Researcher: What surface of the target does this binder cover?

Modeller: A mostly helical face of a tail assembly chaperone, where hydrophobic patches lie among lysines, glutamines and acidic residues. All structures and binding effects discussed here are computed estimates, with no experimental test behind them.

Researcher: The target sequence is: MDLNNLKPTRAEEGAVMEVLHPDTEEVIEGMTVTLLGQDSSVFKNLKRRKQNAMLTRMSKGKKAVSMDADTLERDALDEVVALTVDWKGFELDGKKLPFNDENARMVYSEYEWLMQQAQEFVANRSNFF

The starting design, a 63-residue minibinder, is: GRPIRVEDLPPEIQEAFKYLASFSQEMLLEALEANRGNPEVVEEIMRHIREFLERYRRRRRRR

Structure prediction before any mutation:
Amino acid sequence: MDLNNLKPTRAEEGAVMEVLHPDTEEVIEGMTVTLLGQDSSVFKNLKRRKQNAMLTRMSKGKKAVSMDADTLERDALDEVVALTVDWKGFELDGKKLPFNDENARMVYSEYEWLMQQAQEFVANRSNFF
Amino acid sequence: GRPIRVEDLPPEIQEAFKYLASFSQEMLLEALEANRGNPEVVEEIMRHIREFLERYRRRRRRR
């Protein structure tokens, strides 16, 4: 096996998640989300920014315990939105819902079952080989 | 001591970790380890994680 074939190159390029119905767990035909992986530069840069922000707060005398529930919720949403780069087959009120950061944030906030699917997809590195 | 792992945590905290950002998971484990000798700080960290999970569960029940 060539070692180059064992790199998760799709983490940077994006991998396509087929959206599952929240109740039946069957694939919803034509409904997909494209996600970056945790080996991507986007994720690594986000992690670095969050770490630097924490170090700055600590240098001002604040303790790490400032990670309250509001912060934890915001960081979870920020991560999944940052790693989402496209979708297909999304409609709202009978109209195509275009992909952009504002709509992605709204969709994940309103449809937490979808956010959970995206989080699980990103956490599974095998999706990006 | 050795690094704190998710499986070393109470079951409800382990459940909360499923919904946290990857960055938050790492920072929370580091914070718990750094404050191992400070039970008041550890309890406050645990309280924040429990509140996060409670809020998540309330939203799921209403929707």

With that as the reference, what does R to H at position 55 do?

Modeller: The modelled interaction gets weaker. In binder helix 3, R55 rests against target A69 and forms salt bridges with D70 and E73. Histidine only touches E73, probably being too short and too weakly charged to pair with this acidic patch. R55 stays.

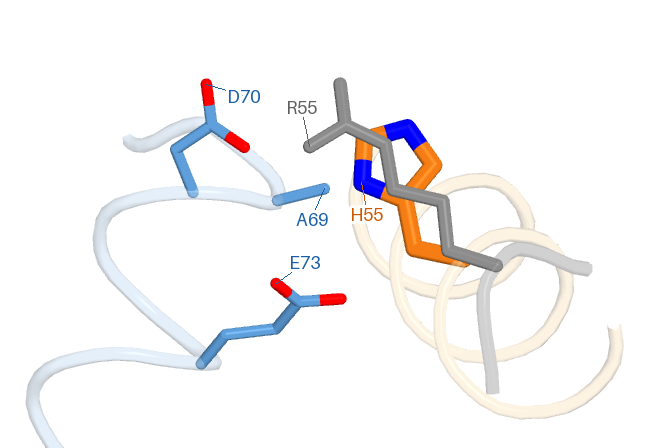
R to H at position 55 beside target A69, D70 and E73, with the old side chain gray, the new one orange and target residues blue. In every panel, a dashed line is a polar contact in that particular model; the text counts only contacts that most of the models share.

Researcher: And H to N at position 48, on the same helix?

Modeller: Predicted binding is about the same. Histidine hydrogen-bonds to the backbone of target V65 and contacts V65, M67 and D68. Asparagine keeps D68 and bonds to the M67 backbone instead, which may compensate. The reference keeps H48.

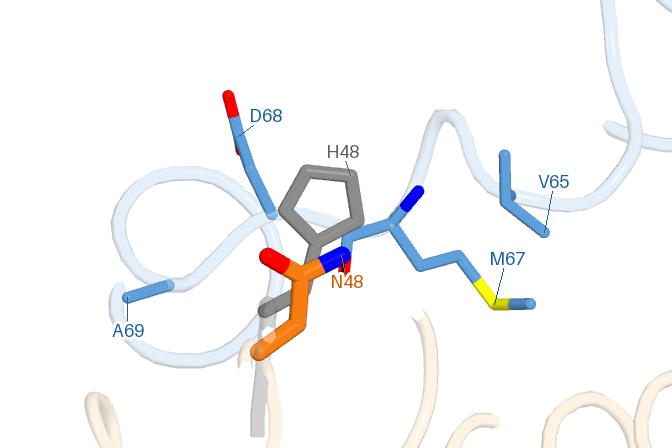
H to N at position 48, with target V65, M67 and D68.

Researcher: What about S to F at position 22, where helix 2 begins?

Modeller: That mutation is computed to be favorable. Serine's side chain hydrogen-bonds to target Q38 and E79 and touches F43. Phenylalanine gives up those bonds but lies against all three residues, reaches V122 and A123, and keeps the backbone hydrogen bond to E79. Neighboring binder F23 gains a backbone bond to E79 too. Burying more nonpolar surface likely outweighs the lost hydroxyl. This mutant becomes the reference.

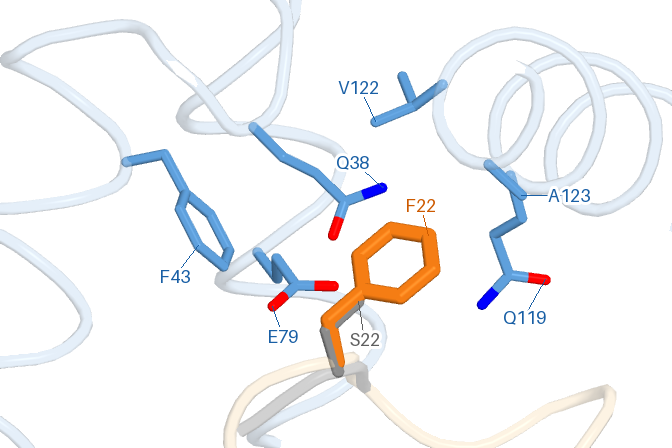
S to F at position 22, among target Q38, F43, E79, V122 and A123.

Researcher: How does R to A at position 58 fare?

Modeller: It is expected neither to help nor to hurt. Neither side chain at this helix 3 position makes lasting contact with the target, so there is presumably little to lose. R58 remains.

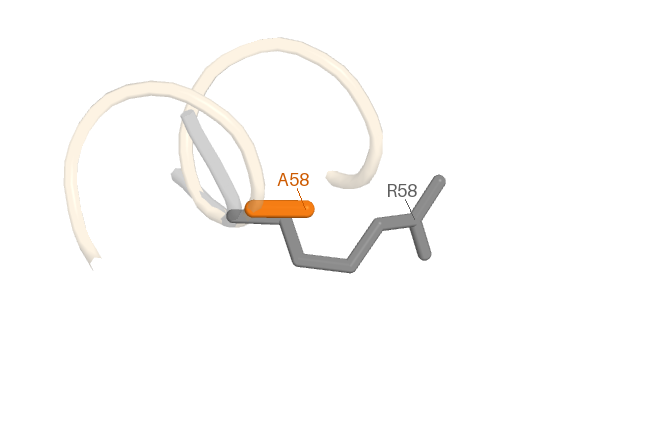
R to A at position 58, with no target residue near enough to show.

Researcher: And A to G at position 21, in the loop before helix 2?

Modeller: The modelled interaction holds steady. Alanine's methyl group sits against target A76 and E79, which glycine only grazes, so that contact seems to contribute little. A21 is kept.

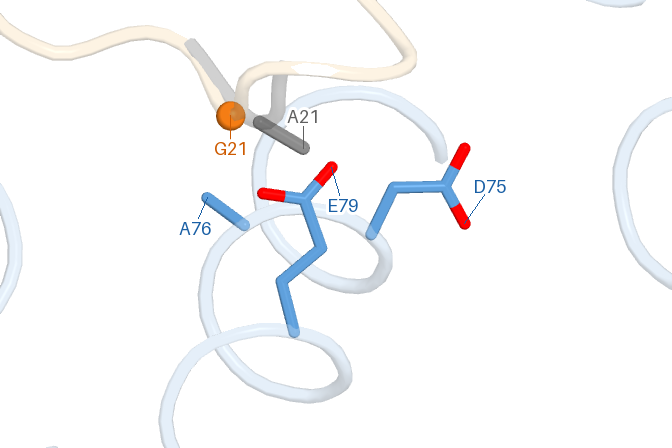
A to G at position 21, near target D75, A76 and E79.

Researcher: What follows from E to D at position 26?

Modeller: Binding is about as likely, by the model. From helix 2, glutamate lies along target K47 and forms a salt bridge with it. The shorter aspartate loses the packing but preserves the bridge, suggesting that charge matters more than length. E26 stays.

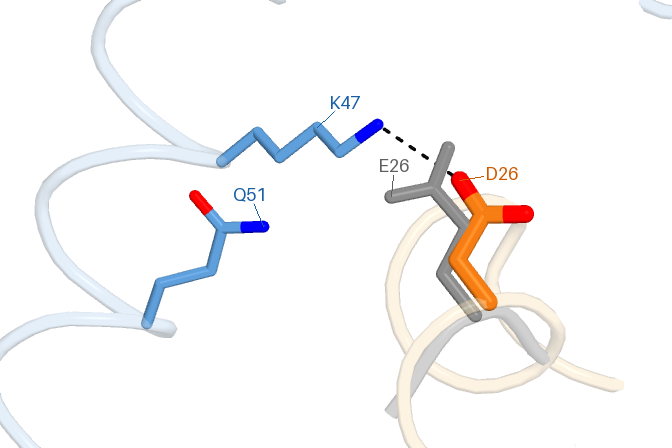
E to D at position 26, with target K47 and Q51.

Researcher: In helix 1, what about Y to N at position 19?

Modeller: The prediction hardly moves. Tyrosine's contact with target Q116 disappears, but the backbone hydrogen bond to Q119, which needs no ring, survives. The reference retains Y19.

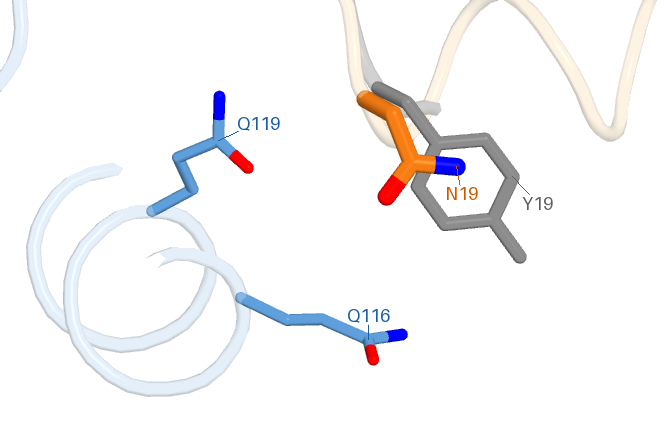
Y to N at position 19, beside target Q116 and Q119.

Researcher: And F to E at position 23, in helix 2?

Modeller: The modelled interaction gets much weaker. Phenylalanine nestles among target L46, K47, K50, D75 and E79. Glutamate still touches the first three, but loses the backbone bond to E79 and brings a negative charge close to it. The binder shifts, and its F22 loses packing against target Q38 and E79. Repulsion and the loss of the ring probably both contribute. F23 stays.

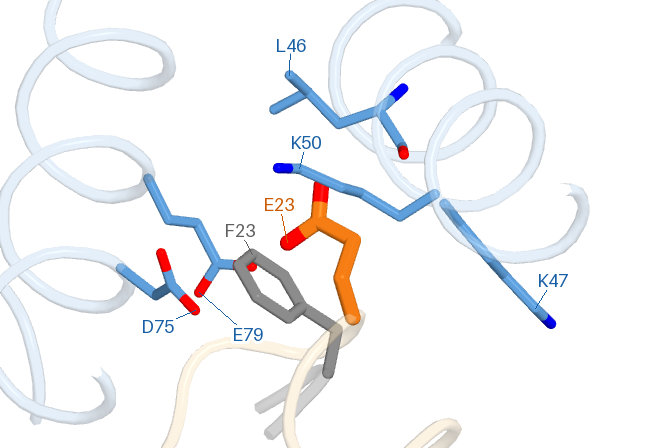
F to E at position 23, among target L46, K47, K50, D75 and E79.

Researcher: What does E to D at position 51 do?

Modeller: It is computed to be roughly neutral. Glutamate reaches from helix 3 to target A69, whereas aspartate scarcely does. That contact may be minor, or offset by a new one between binder I45 and target V65. E51 remains.

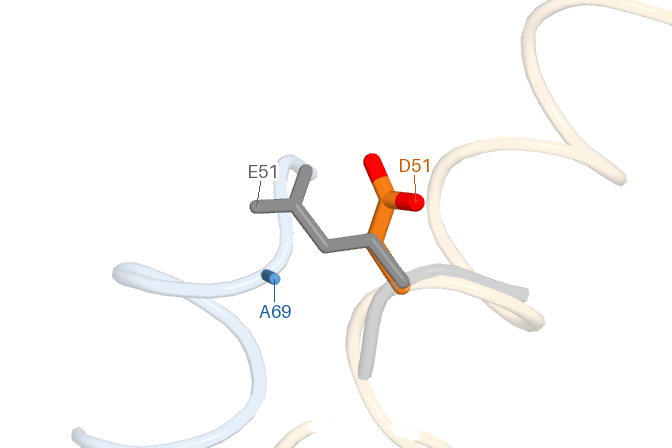
E to D at position 51, near target A69.

Researcher: How about E to F at position 44, earlier in that helix?

Modeller: This mutant is less likely to bind, by the model. Glutamate touches target V65, while the ring meets A64 instead. Binder A31 and I45 gain contact with target M67, but binder A21 loses target A76, and binder F23 loses its backbone bond to E79. Accommodating the ring may disturb the fit elsewhere. E44 is kept.

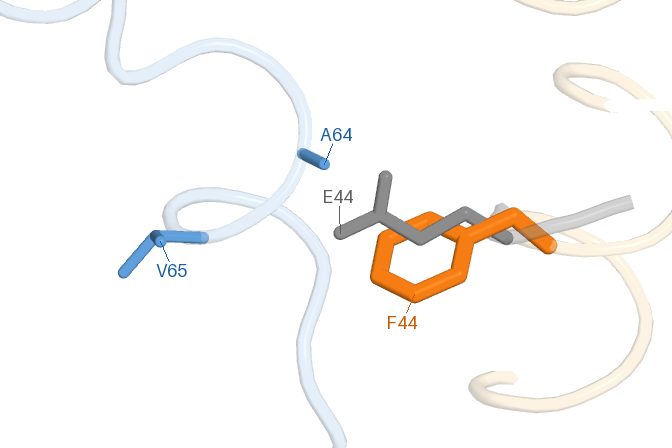
E to F at position 44, with target A64 and V65.

Researcher: Back at the start of helix 2, what about F to M at position 22?

Modeller: The modelled interaction gets stronger. Methionine touches the same target residues as phenylalanine and keeps the backbone bond to E79, so those contacts alone don't explain it. Its flexible chain may let helix 2 settle more snugly, since binder M27 now meets target K50 and Q51. The M22 mutant becomes the reference.

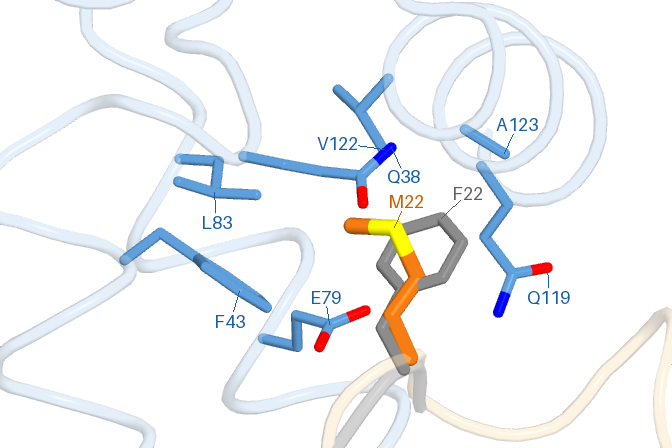
F to M at position 22, among target Q38, F43, E79, V122 and A123.

Researcher: With M22 in place, what does H to N at position 48 do?

Modeller: Again, predicted binding is essentially unchanged. Histidine here bonds to the backbone of target A64, asparagine to that of M67, and both touch M67 and D68. Either polar side chain apparently finds a backbone partner. H48 stays.

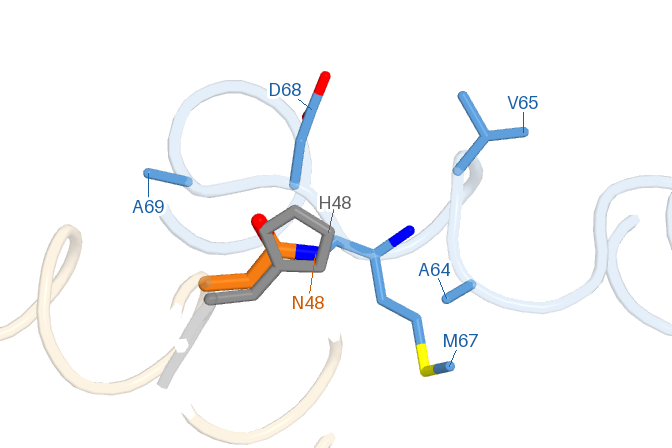
H to N at position 48, beside target A64, M67 and D68.

Researcher: And E to L at position 51?

Modeller: The model puts it level with the reference. Leucine contacts target A69 just as glutamate does, so the charge seems dispensable and a hydrophobic replacement offers no evident gain. E51 is retained.

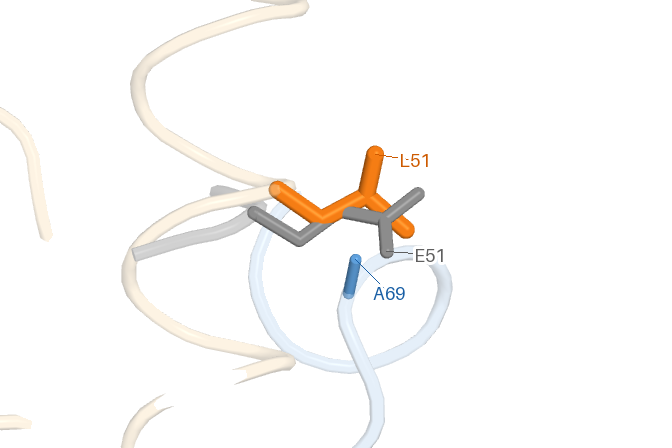
E to L at position 51, with target A69.

Researcher: Next door, what about F to Y at position 52?

Modeller: That is expected to hurt. Both rings lie against target L72 and E73, so the contacts leave the cause open. The added hydroxyl might be crowded, or shielded from water without a bonding partner. F52 stays.

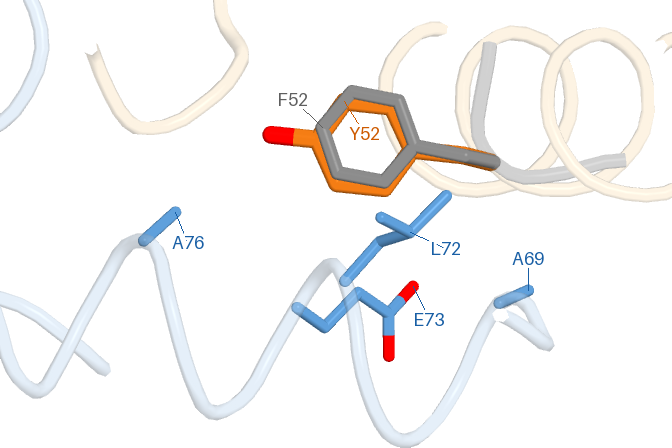
F to Y at position 52, near target A69, L72, E73 and A76.

Researcher: How does L to I at position 20 compare?

Modeller: Its computed effect is negligible. Both of these similarly sized hydrophobic side chains reach target L72 from the loop, which appears to tolerate either branching pattern. L20 remains.

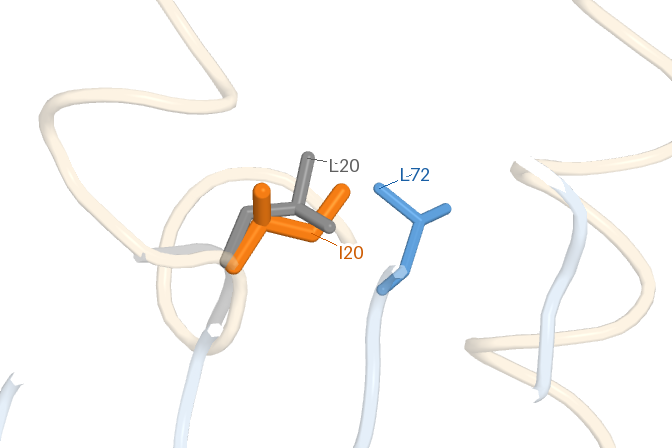
L to I at position 20, beside target L72.

Researcher: What about Y to H at position 19?

Modeller: The modelled interaction is much the same. Like asparagine, histidine loses the contact with target Q116 and preserves the backbone bond to Q119, again suggesting that the side chain adds little. Y19 is kept.

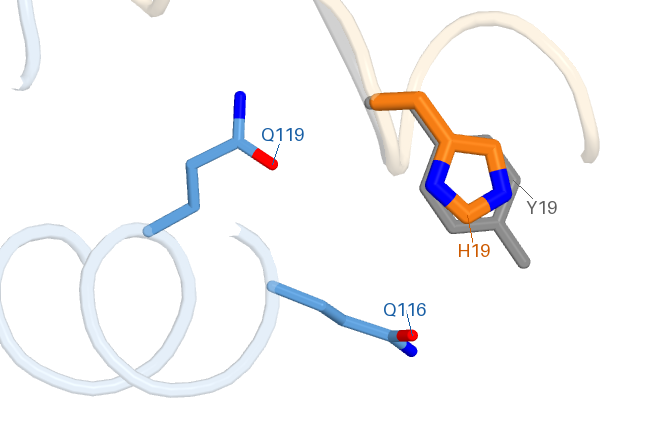
Y to H at position 19, with target Q116 and Q119.

Researcher: And Y to H at position 56, in helix 3?

Modeller: No real change in binding is expected. Tyrosine hydrogen-bonds to target Q116, while histidine merely brushes E112. Water may readily replace that bond. Y56 stays.

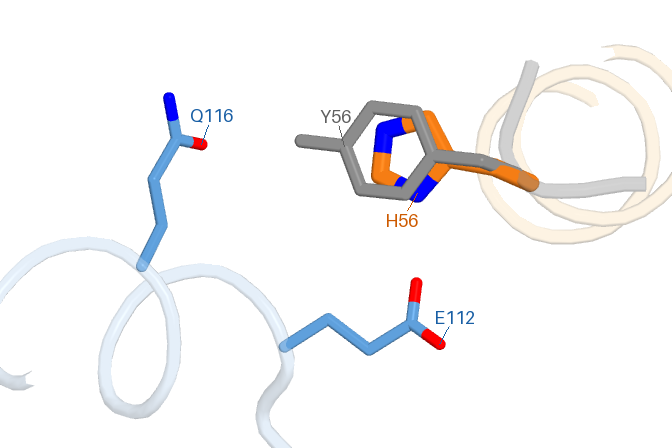
Y to H at position 56, near target E112 and Q116.

Researcher: Which design comes out best overall?

Modeller: The one whose only difference from the start is S to M at position 22, reached by way of phenylalanine. Its modelled interaction is much stronger than the starting design's, and its interface is predicted with confidence.

Its sequence is: GRPIRVEDLPPEIQEAFKYLAMFSQEMLLEALEANRGNPEVVEEIMRHIREFLERYRRRRRRR

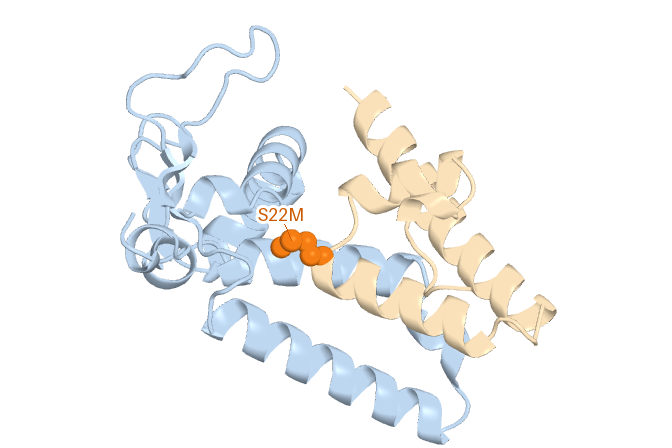
The whole final complex, with the target pale blue, the binder pale orange and the side chain from S to M at position 22 as orange spheres.

Researcher: So what does this target want from a binder?

Modeller: The predictions favor a hydrophobic anchor at the start of helix 2. Binder position 22 does best with methionine, then phenylalanine, then serine, in the pocket around target F43, V122 and A123. Beside it, binder F23 covers target L46, K47 and K50, and both anchor residues make backbone bonds to target E79.

On helix 3, they favor phenylalanine over tyrosine at position 52, against target L72, and arginine over histidine at position 55, pairing with target D70 and E73. Binder positions 19, 20, 21, 26, 48, 51, 56 and 58 tolerate the individual substitutions tried, though an acid at 26 and a backbone-bonding side chain at 48 are present in each case.

By the model, the things to avoid are phenylalanine at 44, an added hydroxyl at 52, losing the salt bridges at 55 and, above all, replacing the ring at 23 with a negative charge beside target E79.